The target was the DNA polymerase beta domain protein region from Bacteria: MSVETRRLIAAITPILQRNRVVSAALFGSVARGEARPDSDLDLLVEFAPDVDLLDAAGLKLELEERLGRPVDLVSRRSLKPRLAPNILADCVPIL

The starting binder was a 112-residue nanobody (VHH): EVQLVESGGGLVQAGGSLRLSCVASGITLGDHVMAWYRQPPGNERDWVATIFDEIIDYADSVKGRFTVSRDNAKNTLYLQMNSLEPEDTATYYCWDNENQIWGQGTLVTVSS

Structure prediction before any mutation:
């Protein structure tokens, strides 16, 4: 795992914790070490049960403001069961 | 094998201070994202602080009272806890993000 990825994890952890994220992982090009610093950030997240769509949109905006780059939040429930093992195999855990 | 061992917990009066230590083996502590968590009696673990390189962040409830630091020569992470309150009573855990492992924990009890 690169120094840049570790810095990224450390920077977003407090934001995820404040927004009641139960679990989180990086995936996609950042998780594979193939991203540029300004590449989109792909996050697989699980929220606490009472988090709604407005709360999730607020998290996305807060992360984008902190990082200066686009962030895609994917709910774990949004993954197709057949594809989930392949995506989870590439994940770098945050929480 | 990777191992984290916390120490320095104990009983302290409100307003007091403690310093916790987390000694790491099997990793170079400064190369990993590390964190402190705490678990109050009968409750879930709460995040306390995260450290990697110069990036250090704290939960709002401890900001200004707790300080994380690192001694790379001793491969040890510290949590300096000042102005302790009864609400800080918990078992405190060191956590290594990359390996997803916890230490055994050290109990801090703050009496009023």
């Amino acid at each position: 795992m690169s120094v840049e990825t570790r810095r990224l994890i450390a920077a977003i952890t407090p934001i995820l914790q404040r927004n009641r994220v139960v679990s989180a992982a990086l995936f996609g090009s950042v998780a594979r070490g193939e991203a540029r610093p300004d590449s989109d950030l792909d996050l697989l997240v699980e929220f606490a049960p009472d988090v709604d769509l407005l709360d999730a949109a607020g998290l996305k905006l807060e992360l984008e403001e902190r990082l200066g780059r686009p962030v895609d939040l994917v709910s774990r429930r949004s993954l197709k069961p057949r594809l989930a093992p392949n995506i989870l195999a590439d994940c770098v855990p945050i929480l | 094998e990777v191992q984290l061992v916390e120490s320095g917990g104990g009983l302290v009066q409100a307003g007091g201070s403690l310093r916790l230590s987390c000694v790491a083996s099997g990793i170079t502590l400064g190369d990993h994202v590390m964190a402190w968590y705490r678990q109050p009696p009968g409750n879930e673990r709460d995040w306390v602080a995260t450290i990697f390189d110069e990036i250090i962040d704290y939960a709002d409830s401890v900001k200004g009272r707790f300080t994380v630091s690192r001694d790379n020569a001793k491969n040890t992470l510290y949590l300096q806890m000042n102005s302790l309150e009864p609400e800080d009573t918990a078992t405190y855990y060191c956590w290594d993000n990359e390996n997803q492992i916890w230490g055994q924990g050290t109990l801090v009890t703050v009496s009023s």

The site comprised a helical stretch of the target, from V3 to R18, and the loop residues M1, P93, I94 and L95. The binder's CDR2 lay along the helix around target R7, A10 and P14, with framework Y37 and W47 at target Q17. CDR1 met target R6, while CDR3 reached both R6 and the loops. Numbering is sequential along each chain, not an antibody scheme. All structures and effects on binding were computed rather than measured. Each mutant was made from, and compared with, the best design so far.

After F52L+I55P+D57I, the binder showed a large loss in predicted affinity. In CDR2, F52 had rested against target V3, R6 and R7, I55 against R7 and A10, and D57 against P14. The mutant had no reliable binding pose. Losing the aromatic ring, constraining the backbone with proline or removing the charge could each have contributed.

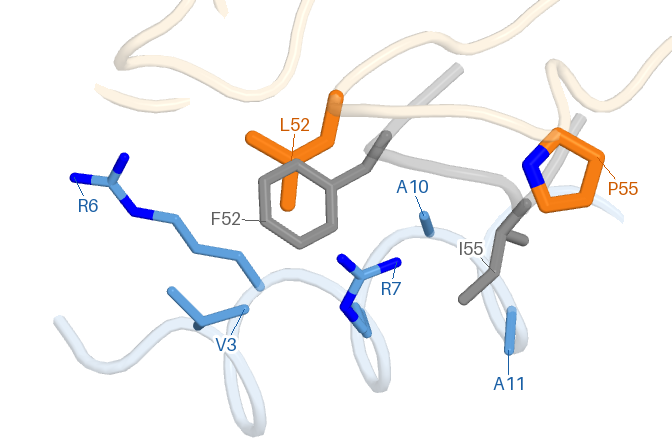
F52L and I55P near target V3, R6, R7 and A10, with old side chains in gray, new ones in orange and target residues in blue. In every panel, a dashed line is a polar contact in that particular model; a bond that most other predictions lack is treated as absent in the text.

With D57F alone, the binder was predicted to bind far less avidly. The small, charged aspartate had lain against target P14, and with phenylalanine no dependable pose emerged. Although aromatic rings often stack well on proline, this position appeared to need the aspartate's size or charge.

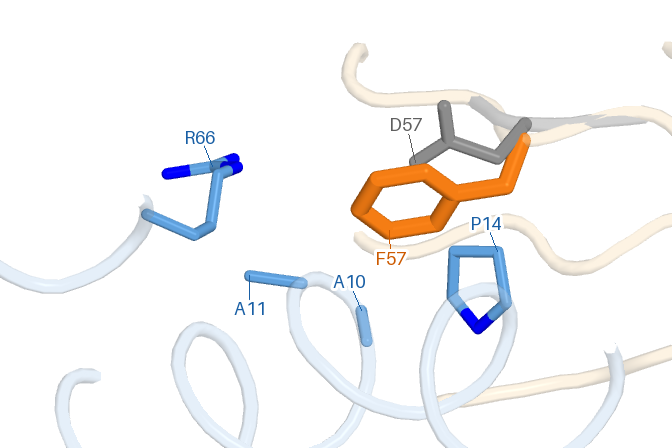
D57F, overlaid on the earlier design's pose, near target A10, A11 and P14.

As a result of V33L+D57N+N97D, predicted affinity fell sharply. V33 in CDR1 had contacted target R6, I9 and A10, and N97 in CDR3 had hydrogen-bonded to the backbone of target P93 and I94. The mutant could not be placed with confidence. Aspartate lacks asparagine's hydrogen-bond donor, but added bulk at 33 or the lost charge at 57 might equally have been responsible.

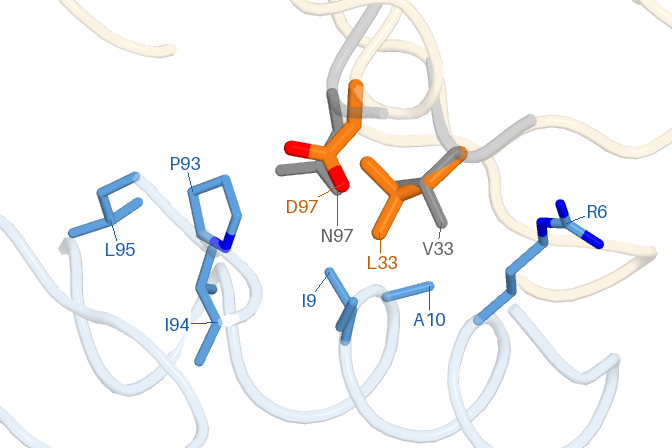
V33L and N97D, overlaid on the earlier pose, near target R6, I9, A10, P93 and I94.

Following H32A+F52R+E98R, modelled binding was greatly reduced. H32 in CDR1 had only grazed target R6, whereas E98 in CDR3 had formed a salt bridge with it and touched target M1. No convincing complex was obtained. Repulsion was a plausible cause, since both new arginines replaced residues that faced arginine on the target.

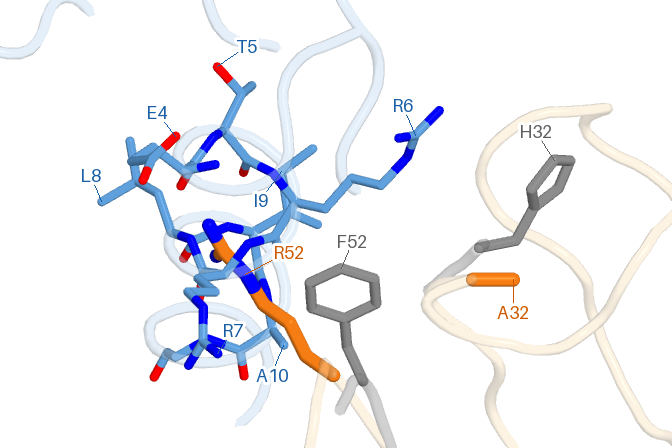
H32A and F52R, overlaid on the earlier pose, near target R6 and R7.

After D57L, predicted affinity dropped steeply. Leucine is branched like aspartate but nonpolar, and no reliable pose remained in which it could take over the contact with target P14. Together with D57F, this suggested that the carboxylate mattered, although the contact with proline did not explain why.

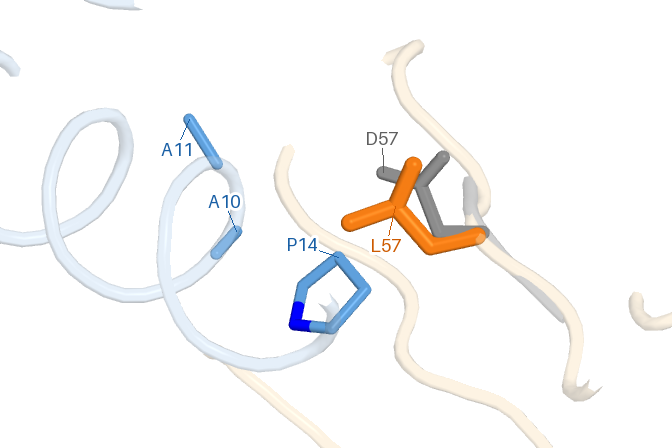
D57L, overlaid on the earlier pose, near target A10, A11 and P14.

With I55D, the binder was expected to bind much more weakly. Isoleucine had covered target R7 and A10, and the mutant's placement was uncertain. An acid might have paired with R7, but the binder's D53 and E54 already did so, and the nonpolar contact was probably worth more than another charge.

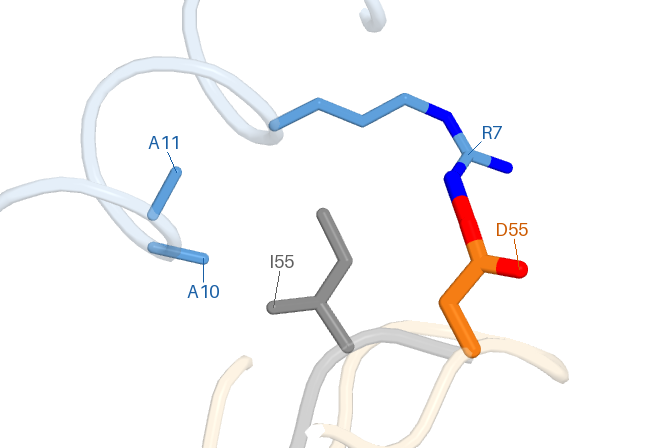
I55D beside target R7, A10 and A11.

As a result of D53E, predicted affinity increased, and this mutant became the best design so far. In CDR2, aspartate had both lain against target R7 and formed a salt bridge with it, while glutamate kept only the bridge. No contact was gained, but the extra methylene may have allowed better geometry between the charges.

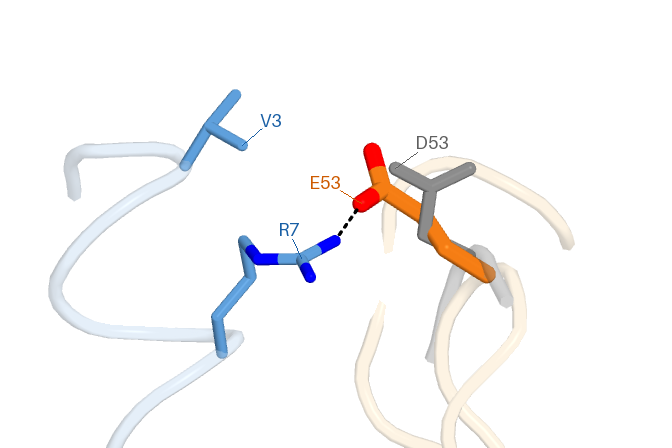
D53E beside target V3 and R7.

Following T50P+F52L+E54K, modelled binding was much weaker. T50 in CDR2 had touched target A10, and E54 had paired with target R7. The mutant had no trustworthy pose. Lysine reversed a charge facing arginine, proline may have distorted the backbone, and the ring at 52 was again removed, so no single cause could be assigned.

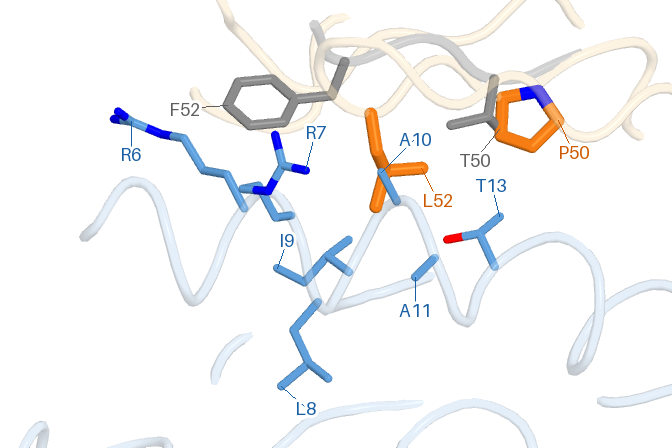
T50P and F52L, overlaid on the earlier pose, near target R6, R7 and A10.

After D31M+T50L+E98D, the binder gained predicted affinity, and all three changes were carried forward. M31 in CDR1 retained the backbone hydrogen bond to target R6, which needs no particular side chain. L50 extended the contact at target A10 to T13 and P14. D98 kept the salt bridge to target R6 and now lay against that residue instead of M1. Elsewhere, binder N97 exchanged its hydrogen bond to the backbone of target I94 for one to L95, and binder V33 lost contact with target A10. This mutant alone could not show which change helped.

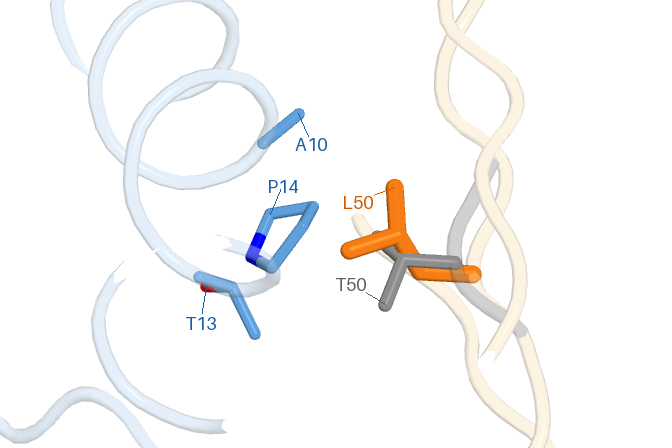
T50L beside target A10, T13 and P14.

With F52Y+W95I+Q100Y, the binder was predicted to bind far less tightly. Y52 retained target R6 and R7 but traded V3 for A10. In CDR3, W95 had touched target L95, whereas I95 made no stable contact. Q100 had rested on target P93, and Y100 lay against both P93 and I94 and hydrogen-bonded to their backbone. Binder V33 regained target A10, and binder N97 lost its bond to target L95. The new contacts evidently did not offset the cost, which may have come from the shifted ring at 52 or the smaller side chain at 95.

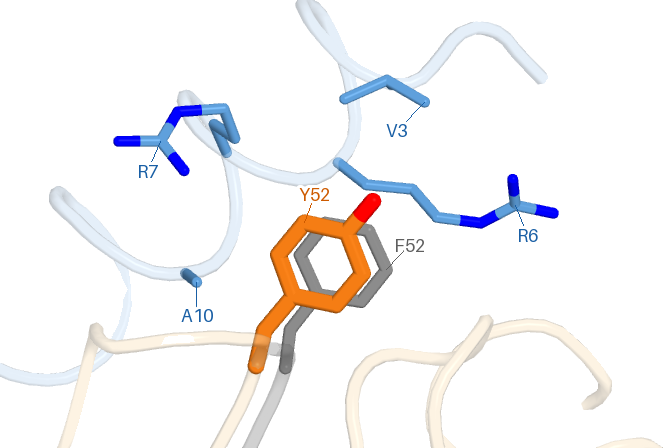
F52Y beside target V3, R6, R7 and A10.

As a result of the reversion L50T, computed affinity rose, giving a new best design so far. Threonine touched only target A10, giving up T13 and P14, and framework W47 now reached target T13. Binder W95 and N97 both lost their contacts with target L95. The smaller residue may have let the helix settle against W47. The earlier gain therefore appeared to belong to D31M, E98D or both, and to have come despite the leucine.

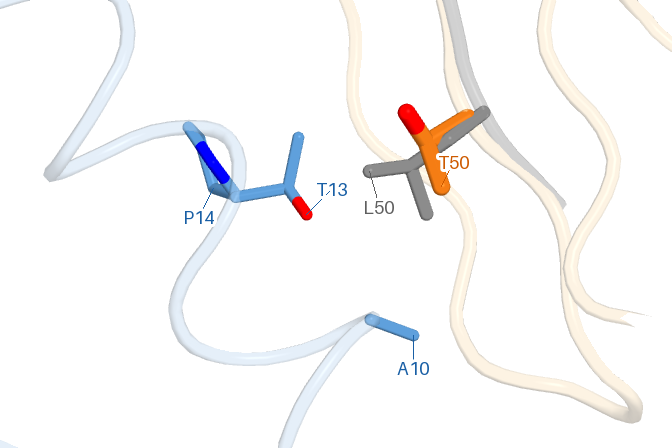
L50T beside target A10, T13 and P14.

Following I55L+D98S+Q100E, predicted binding was severely reduced. I55 had contacted target R7 and A10, D98 had paired with target R6, and Q100 had touched target P93. No dependable pose was found. Serine cannot form a salt bridge, which offered one explanation, but the altered branching at 55 and the new charge at 100 were not tested separately.

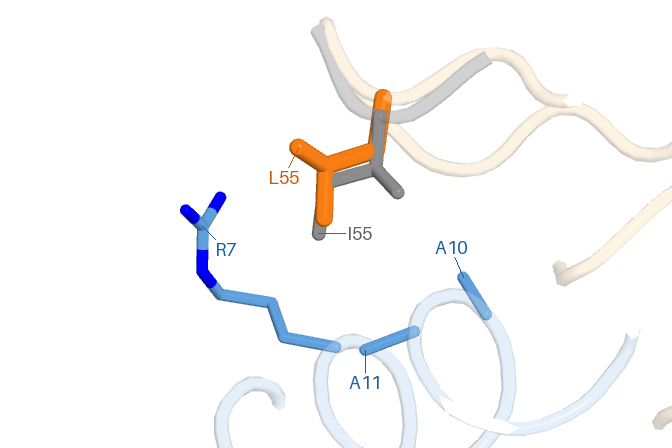
I55L, overlaid on the earlier pose, near target R7, A10 and A11.

After V33Y+I55Y+Q100I, the binder suffered a large loss in expected affinity. V33 had fitted against target R6 and I9, I55 against R7 and A10, and Q100 against P93. The mutant could not be positioned reliably, possibly because two bulky tyrosines crowded the helix where compact aliphatic residues had sat.

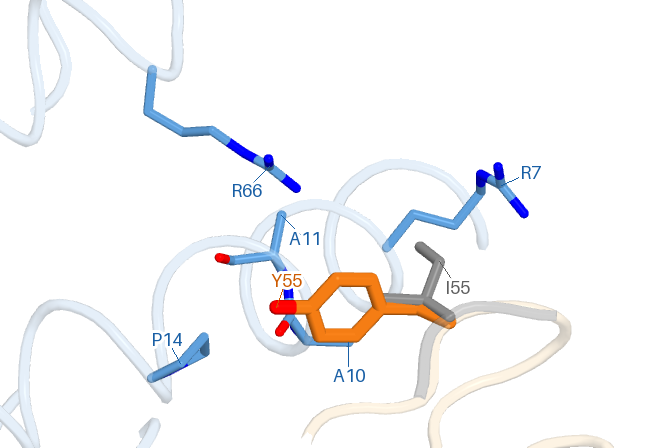
I55Y, overlaid on the earlier pose, near target R7, A10, A11 and P14.

With F52Q+E53I+I55G, the binder was predicted to bind far less avidly. All three original residues had engaged target R7, F52 and I55 through packing and E53 through a salt bridge. The mutant gave no convincing complex, consistent with the loss of both nonpolar cover and a countercharge around that arginine.

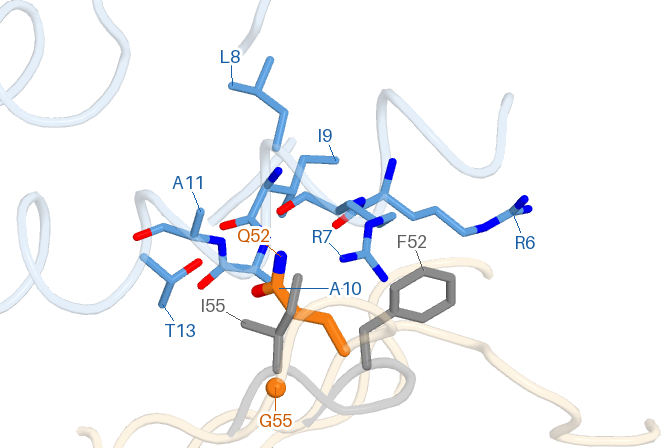
F52Q and I55G, overlaid on the earlier pose, near target R6, R7 and A10.

As a result of V33I+T50D+D57R, modelled affinity decreased greatly. The original residues had lined the helix, V33 at target R6 and I9, T50 at A10 and D57 at P14. The resulting pose was unreliable. A charge against alanine and the reversal of charge at 57 were both plausible liabilities, and the effect of the modest enlargement at 33 remained unknown.

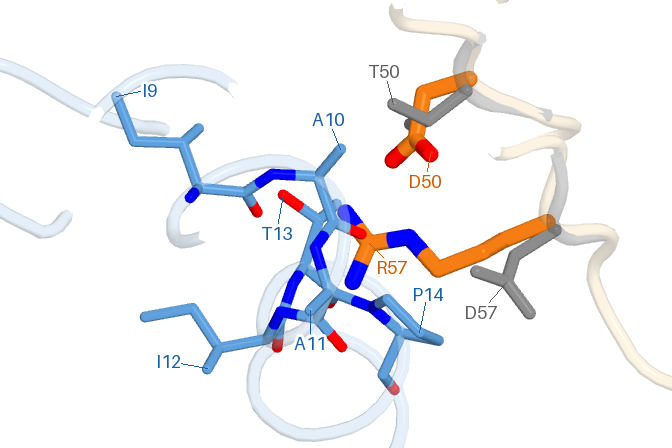
T50D and D57R, overlaid on the earlier pose, near target A10, T13 and P14.

Following H32D, predicted binding was reduced. Both histidine and aspartate made only glancing contact with target R6, so the added acid gained no salt bridge. The contacts did not explain the loss, though an effect on the shape of CDR1 was possible.

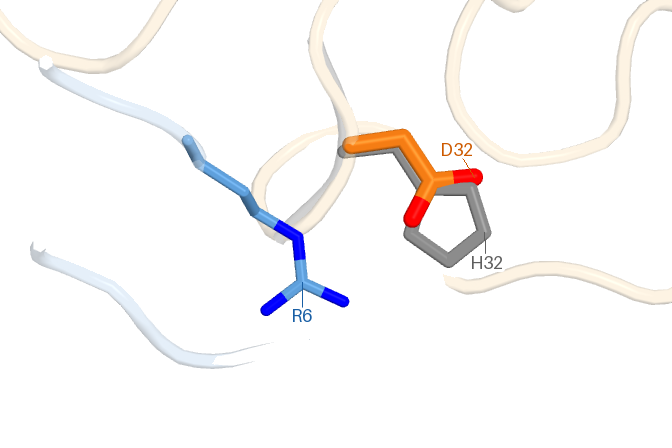
H32D beside target R6.

After T50S+I55L+D98V, the binder lost much of its predicted affinity. T50 and I55 had both met target A10, I55 had also covered R7, and D98 had paired with R6. No reliable pose was obtained. As with D98S, loss of the acid was a plausible cause, but both mutants also carried I55L, and serine removed a methyl group at 50.

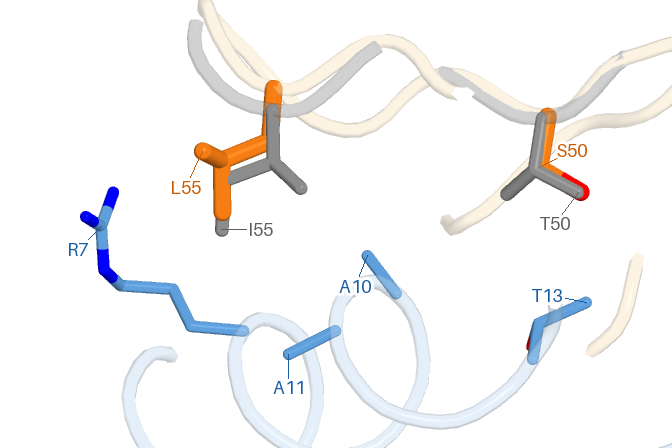
T50S and I55L, overlaid on the earlier pose, near target R7, A10 and T13.

The best design overall carried D31M+D53E+E98D. It was predicted to bind far better than the starting nanobody, with moderate confidence in the modelled interface.

Its sequence was: EVQLVESGGGLVQAGGSLRLSCVASGITLGMHVMAWYRQPPGNERDWVATIFEEIIDYADSVKGRFTVSRDNAKNTLYLQMNSLEPEDTATYYCWDNDNQIWGQGTLVTVSS

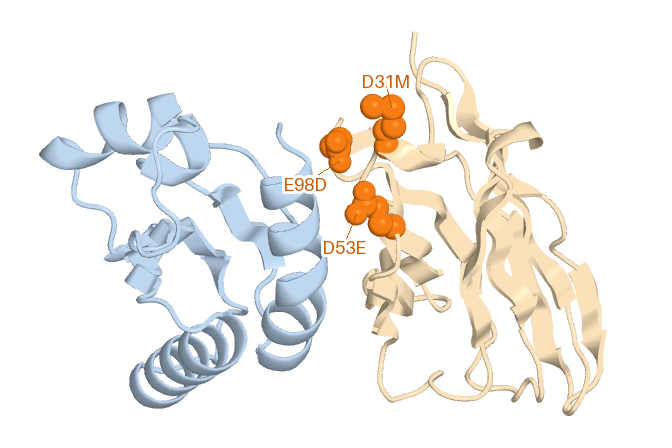
The final complex, with the target in pale blue, the binder in pale orange and side chains differing from the start as orange spheres.

The predictions favored a binder that surrounded target R6 and R7 with both acids and nonpolar side chains. Binder E53 and E54 paired with R7 and D98 with R6, with glutamate preferred to aspartate at 53. F52, I55 and V33 supplied the packing, although only I55 was tested alone. Threonine was favored over leucine at 50, facing target A10, and aspartate over every replacement tried at 57, facing target P14. The backbone of binder M31 bonded to target R6, framework Y37 and W47 held the helix from T13 to Q17, and binder N97 and Q100 met target I94 and P93. The predictions argued against large nonpolar residues at 57, acids at 32 or 55 and, on the weaker evidence of combined changes, positive charge near the arginines or proline in CDR2. Subtle changes that preserved the salt bridges fared best, and additional contacts did not in themselves improve predicted binding.